# Mutating a minibinder against a DUF1508 domain-containing protein

A tryptophan on a helix is the landmark of this site on the target, a DUF1508 domain-containing protein. All structures and binding effects here come from prediction, with no laboratory measurement behind them.

Target sequence: MNGSEAMAAKKWIYEVKYTDGEEYAYTAPDGKPKSKKLPTVRVEAENRLNAVVAAARKWGVGWTGVARGVECEIIGPAKKKGDENE

Starting minibinder, 92 residues: SPNASPRERRARETVRRSIEEVVAHPDQARAGARRLKRLRAEVARVPFYRPELKRLVLGMLRLIIMHLDDPQPSDVATLRSAAEALFALLDQ

The two are predicted to dock like this:
Amino acid sequence: MNGSEAMAAKKWIYEVKYTDGEEYAYTAPDGKPKSKKLPTVRVEAENRLNAVVAAARKWGVGWTGVARGVECEIIGPAKKKGDENE
Amino acid sequence: SPNASPRERRARETVRRSIEEVVAHPDQARAGARRLKRLRAEVARVPFYRPELKRLVLGMLRLIIMHLDDPQPSDVATLRSAAEALFALLDQ
């Protein structure tokens, strides 16, 4: 049986990095121009787009704003449910 | 946009229609990705009245292409969400 759990729950570890320059320039919520380095992160996600969204959340920036400069590489499968007893 | 040139307006319309077609045919993701790659290159050559808007549109096209090229089966809901974000940019 190819259960919906397997299809819906499949997740991967992605390594997400920002490669469009030394720093990402953005407008902070207070309207002031800002920039910051975006360190390479690893995130768990179902696909590359969700991985970019998760990385942007960790970076504290909007995911559409980083779209031009992100690169995403699959590292391997995410830890299964039930493997979290440890 | 009231200030967009006819060339920019046509480019925006082409992007919208192309994304709608890609979303409508999830079983053709590879072909969709190839078409969007060509479209992105074409759009890159079109001057936009607002350069920052062009940057965002090109970036969103890149992310949608990345999703379509993902070796895992396409998540249609995620693709539709990305498409809606791009459509919002195109309405500015």

The binder meets the target through helix 3, helix 4 and the loop between them. Each variant is built on the incumbent, the best design so far. Mutated positions always belong to the binder.

## A to L at position 85

A85, on helix 4, rests against target W63. Leucine here is a large predicted loss for binding. No reliable pose emerges, perhaps because the longer side chain has no room beside the tryptophan.

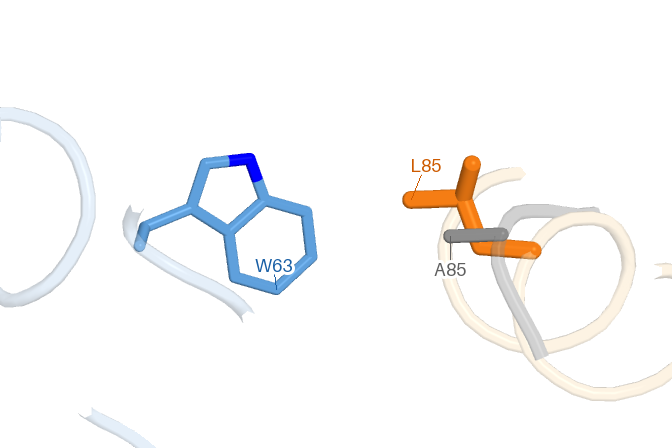
A to L at position 85 near target W63, with the old side chain gray, the new one orange and target residues blue. Only one of the repeated predictions is pictured each time, with dashes for its possible hydrogen bonds; the text goes by what most predictions agree on, which may be fewer bonds.

## T to Y at position 78

T78, on helix 4, contacts target L49. Carrying tyrosine, the binder is severely impaired in predicted binding. Its placement becomes uncertain, suggesting the ring is too bulky here.

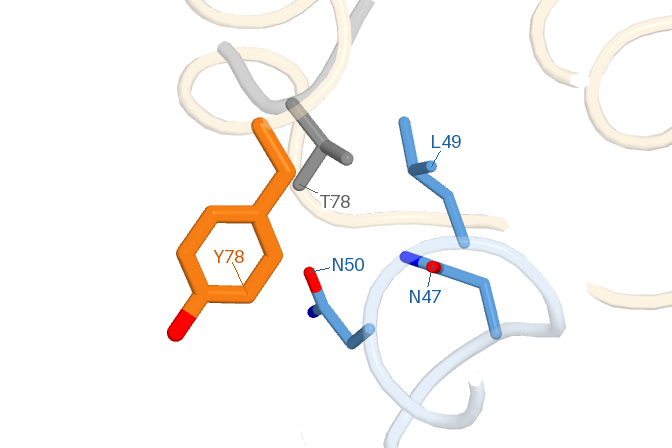
T to Y at position 78, overlaid on the incumbent's pose, with target N47, L49 and N50.

## A to V at position 82

A82, on helix 4, grazes target L49. With valine, modelled target engagement falls far below the incumbent's. No clear pose remains, so the light contact may mark a gap too narrow for a branched side chain.

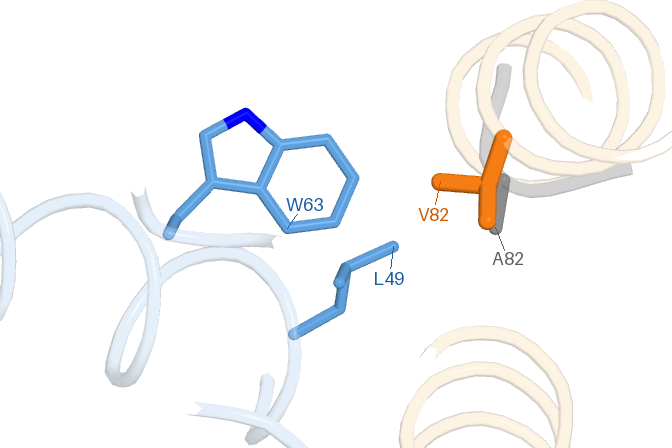
A to V at position 82, with target L49 and W63.

## L to E at position 63

Binder L63, on helix 3, nestles among target L49, V52, W63 and A67. The glutamate variant is expected to bind far less tightly than the incumbent. It finds no dependable pose, probably because burying a charge among nonpolar groups is costly.

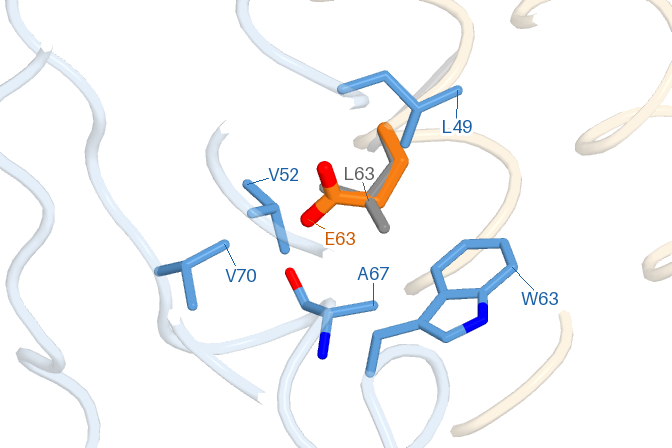
L to E at position 63, overlaid on the incumbent's pose, with target L49, V52, W63 and A67.

## P to R at position 71

P71, in the loop, has no lasting target contact. Arginine is a large predicted gain for binding, and this variant becomes the incumbent. R71 also lacks a steady partner, so contacts do not explain the gain. Removing proline's backbone constraint may let the loop settle better.

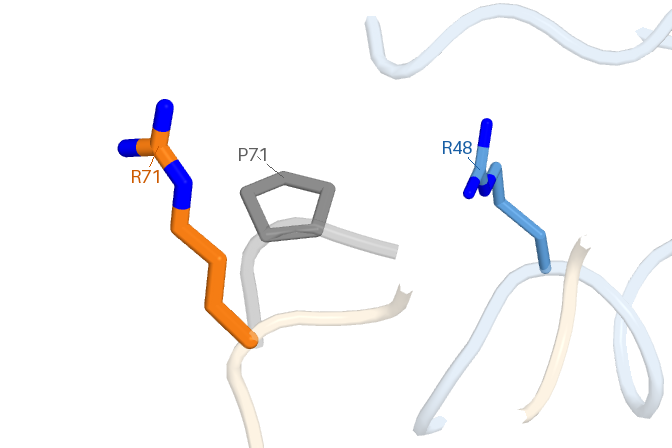
P to R at position 71, with target R48.

## D to R at position 70

Loop residue D70 lies against target R48, forming a salt bridge with it and a hydrogen bond to its backbone. Carrying arginine, the binder is greatly impaired in computed binding. The pose is unresolved, plausibly because a hydrogen-bond acceptor gives way to a charge that repels R48.

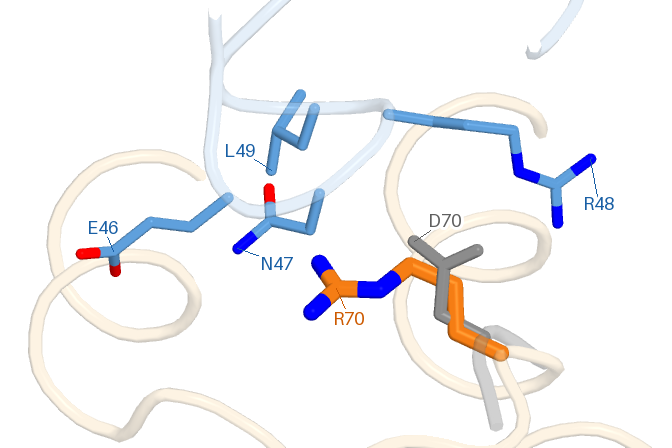
D to R at position 70, overlaid on the incumbent's pose, with target E46, N47, R48 and L49.

## S to R at position 81

S81, on helix 4, brushes target W63. Arginine improves predicted target engagement and is carried forward. R81 reaches target V53, while binder M60 loses contact with target A67. Arginine's long hydrocarbon stem may supply packing that serine cannot.

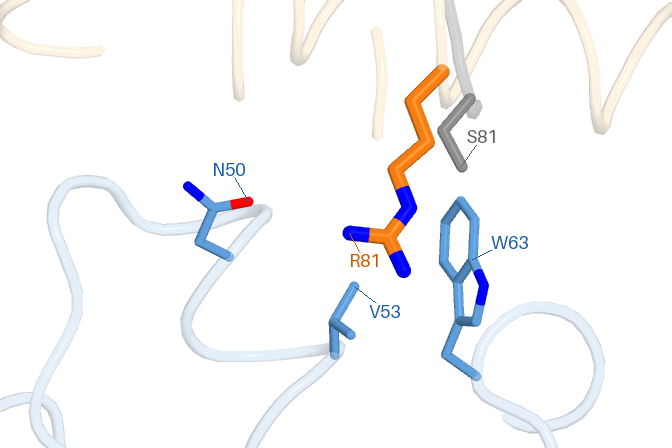
S to R at position 81, with target N50, V53 and W63.

## L to F at position 56

L56, on helix 3, skims target T64 and G65. The phenylalanine variant is predicted to bind less tightly than the incumbent. F56 does settle against target G65, so the contacts leave the decline unexplained.

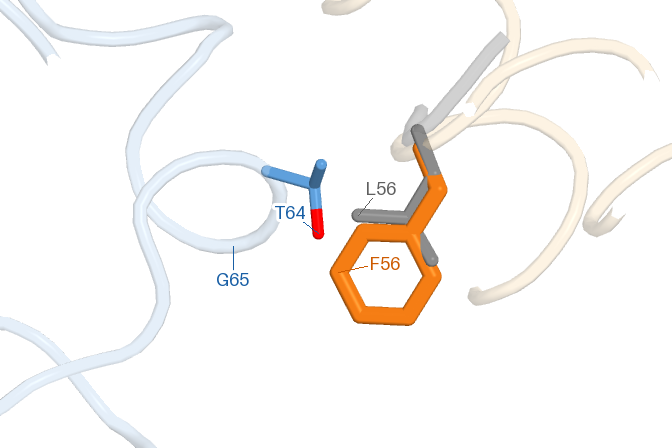
L to F at position 56, with target T64 and G65.

## M to L at position 60 and S to L at position 74

M60, on helix 3, leans on target W63 and T64, while loop residue S74 has no regular target partner. The pair is a predicted gain for binding, and both mutations join the incumbent.

L60 keeps methionine's partners, and L74 acquires none. Binder Q72 now touches target W12 and N47 and hydrogen-bonds to W12. Meanwhile, binder L63 loses target V52, and binder D75 loses its hydrogen bond to target N47. A reseated loop may underlie the gain, but neither mutation can be credited alone.

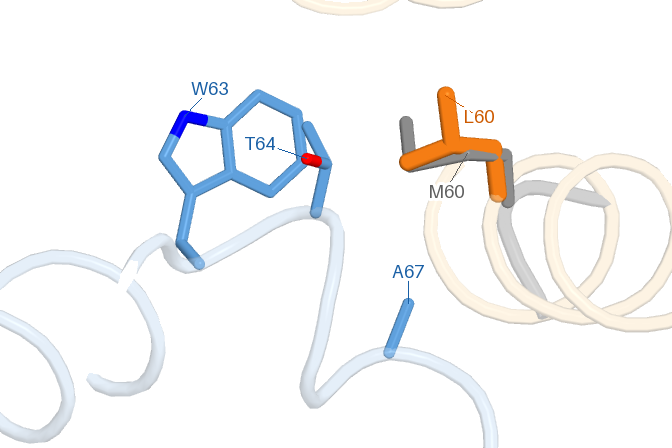
M to L at position 60, with target W63, T64 and A67.

## L to G at position 60 and D to R at position 75

L60 contacts target W63 and T64, and loop residue D75 hydrogen-bonds to target N50. Carrying both mutations, the binder is heavily impaired in predicted binding. No trustworthy pose appears. Glycine removes packing surface and can loosen a helix, while arginine reverses a charge, so either could be responsible.

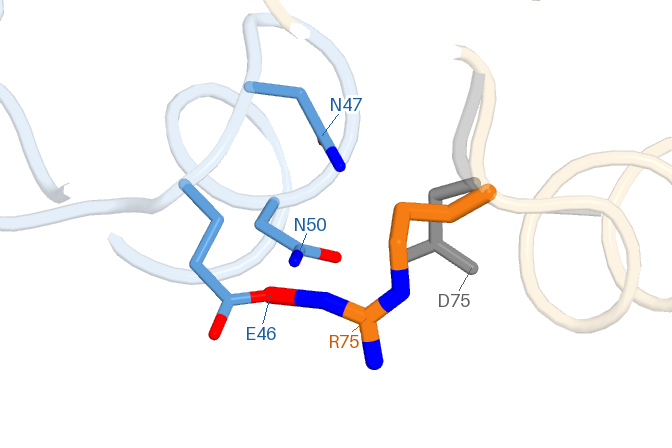
D to R at position 75, with target E46, N47 and N50.

## R to D at position 62

R62, on helix 3, hydrogen-bonds to the backbone of target A67 and V70 and forms a salt bridge with target E71. Aspartate sharply reduces computed target engagement. The binder has no settled position, likely because aspartate cannot donate those bonds and would repel E71.

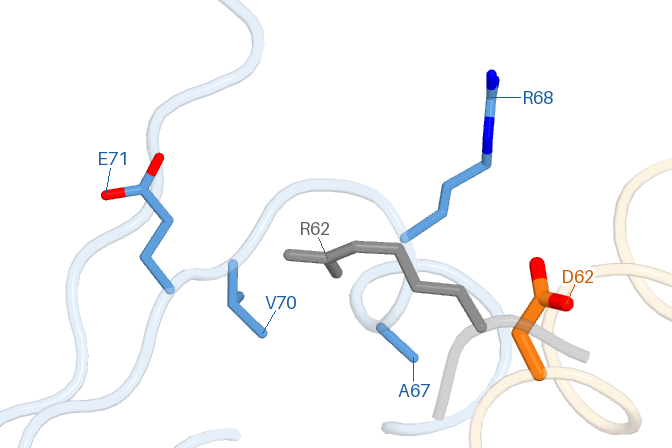
R to D at position 62, with target A67, R68, V70 and E71.

## L to W at position 63

Binder L63 now touches target L49, W63 and A67. The tryptophan variant is expected to bind much less tightly than the incumbent. It cannot be placed reliably, suggesting that this patch demands a fitting shape as well as nonpolar character.

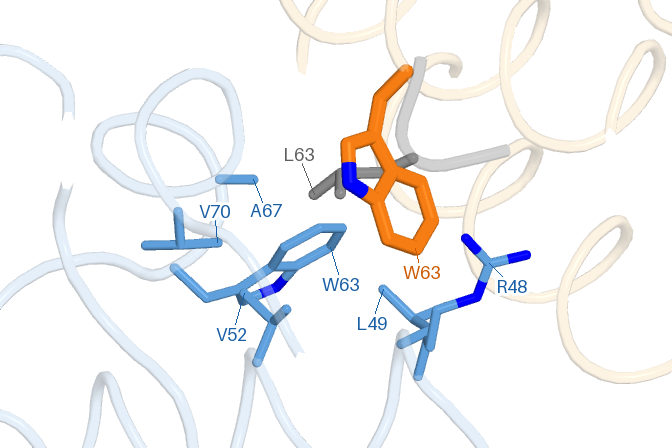
L to W at binder position 63, with target L49, V52, W63 and A67.

## H to Q at position 67

H67, on helix 3, sits against target L49. Glutamine is a large predicted loss for binding. Q67 contacts target N47 instead, and binder Q72 loses that partner. Binder L63 and M66 both leave target L49, although L63 regains target V52. The histidine ring may organize the packing around L49.

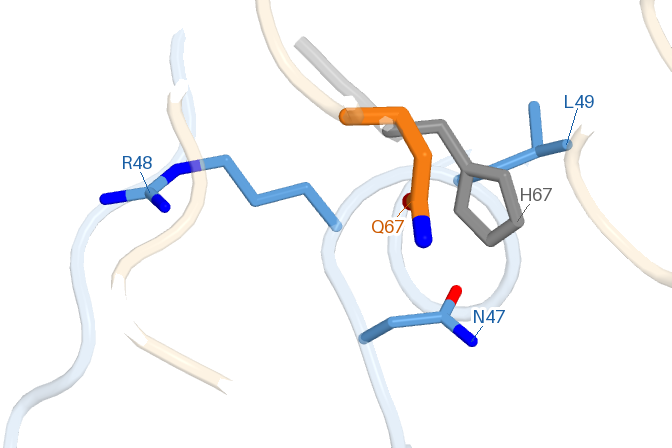
H to Q at position 67, with target N47, R48 and L49.

## Q to R at position 72

Loop residue Q72 touches target W12 and N47 and hydrogen-bonds to W12. Carrying arginine, the binder is impaired in modelled binding. R72 keeps both neighbours but lacks the hydrogen bond, which probably accounts for the drop.

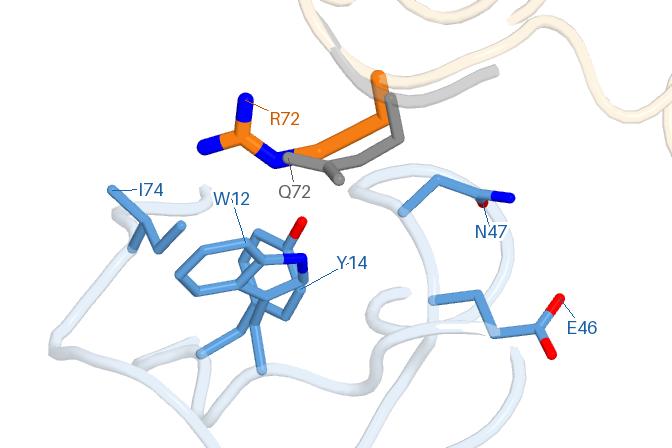
Q to R at position 72, with target W12, Y14 and N47.

## L to S at position 63

Binder L63 covers the patch formed by target L49, W63 and A67. With serine, predicted target engagement is greatly reduced. No convincing pose survives, presumably because a small polar group covers this surface poorly.

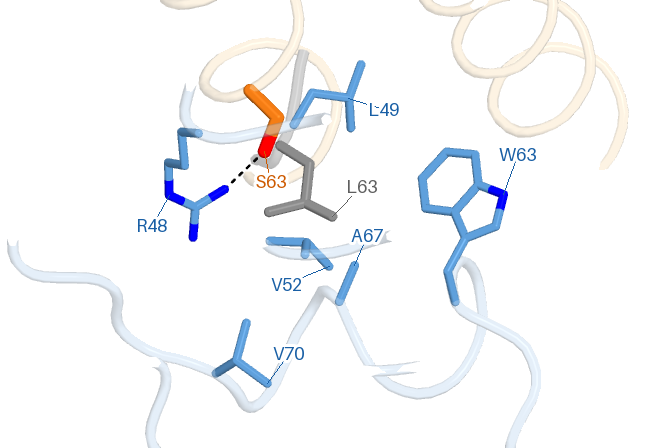
L to S at position 63, with target L49, V52, W63 and A67.

## A to R at position 82

A82 lightly contacts target L49 and W63 in the incumbent. The arginine variant is predicted to bind far less tightly. As with valine, the pose is uncertain, consistent with too little room.

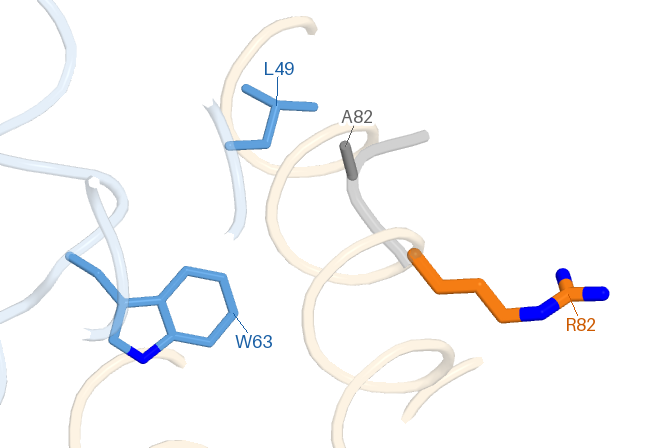
A to R at position 82, with target L49 and W63.

## D to F at position 70

D70 still touches target R48 and hydrogen-bonds to its backbone. Phenylalanine is a major computed loss for binding. The complex has no reliable arrangement. Like arginine, this side chain cannot accept the hydrogen bond, a likely common cause.

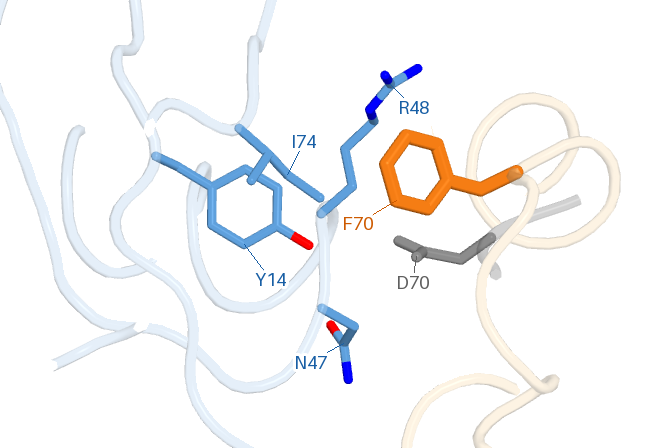
D to F at position 70, with target Y14, N47, R48 and I74.

## L to T at position 56 and L to A at position 63

L56 grazes target T64 and G65, while L63 presses on target L49, W63 and A67. Carrying both mutations, the binder is strongly impaired in predicted binding. T56 only brushes T64, and A63 scarcely reaches leucine's partners. Binder M66 loses target L49, and binder A85 loses target W63. Lost bulk at position 63 is a plausible cause, though neither mutation is tested alone.

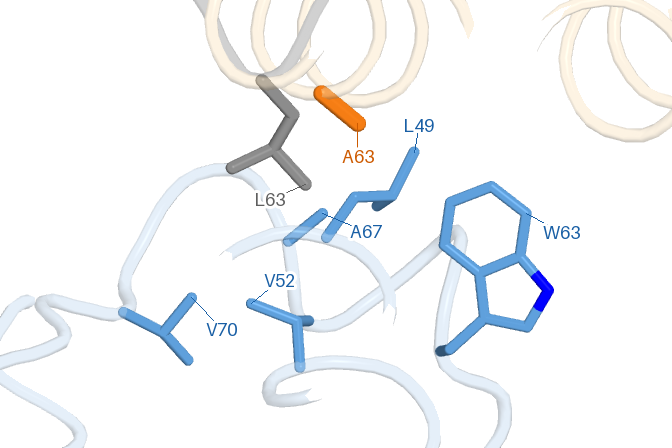
L to A at position 63, with target L49, V52, W63 and A67.

## A to I at position 85

A85 lies against target W63. Isoleucine leaves modelled target engagement far below the incumbent's. I85 keeps that contact, but binder M66 loses target L49, and binder D75 loses its hydrogen bond to target N50. Extra bulk may lever the binder out of place, which would also fit the leucine result.

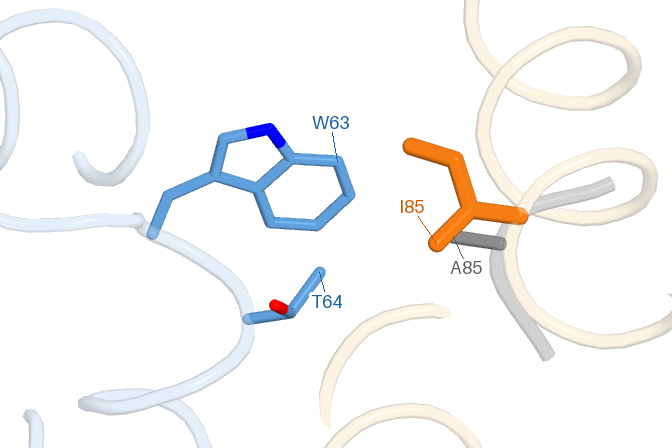
A to I at position 85, with target W63 and T64.

## The resulting design and the target's preferences

The best design carries M to L at position 60, P to R at position 71, S to L at position 74 and S to R at position 81. Its predicted binding is far better than the starting design's, and its interface is modelled with confidence.

Final sequence: SPNASPRERRARETVRRSIEEVVAHPDQARAGARRLKRLRAEVARVPFYRPELKRLVLGLLRLIIMHLDDRQPLDVATLRRAAEALFALLDQ

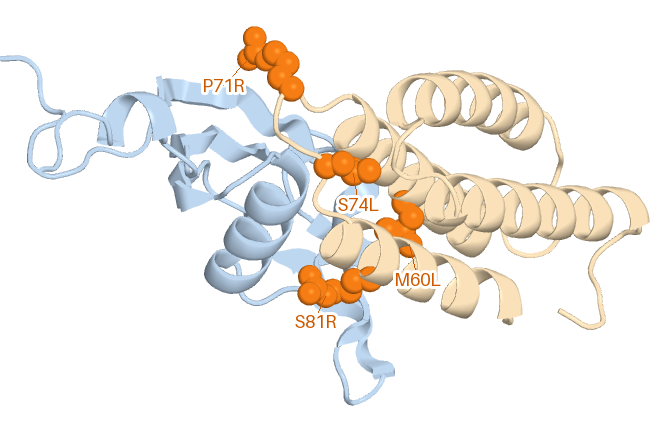
The whole final complex, with the target pale blue, the binder pale orange and side chains that differ from the start as orange spheres.

The predictions favor a close nonpolar fit around target L49 and W63. On binder helix 3, that means leucine at position 63, supported by L60, M66 and H67. On helix 4, they favor compact residues facing the target, namely T78, A82 and A85, with room for a long arginine at position 81.

Around this core, they favor specific polar partners: binder R62 for target E71 and the nearby backbone, binder D70 for the backbone of target R48, and binder Q72 for target W12. Binder D75 and T78 also hydrogen-bond to target N50. In the loop, arginine is preferred to proline at position 71 even without a steady contact.

The predictions argue against added bulk at positions 78, 82 and 85, polar or oversized residues at 63, phenylalanine at 56, glutamine at 67, and replacements that give up the hydrogen bonds at 62, 70 or 72.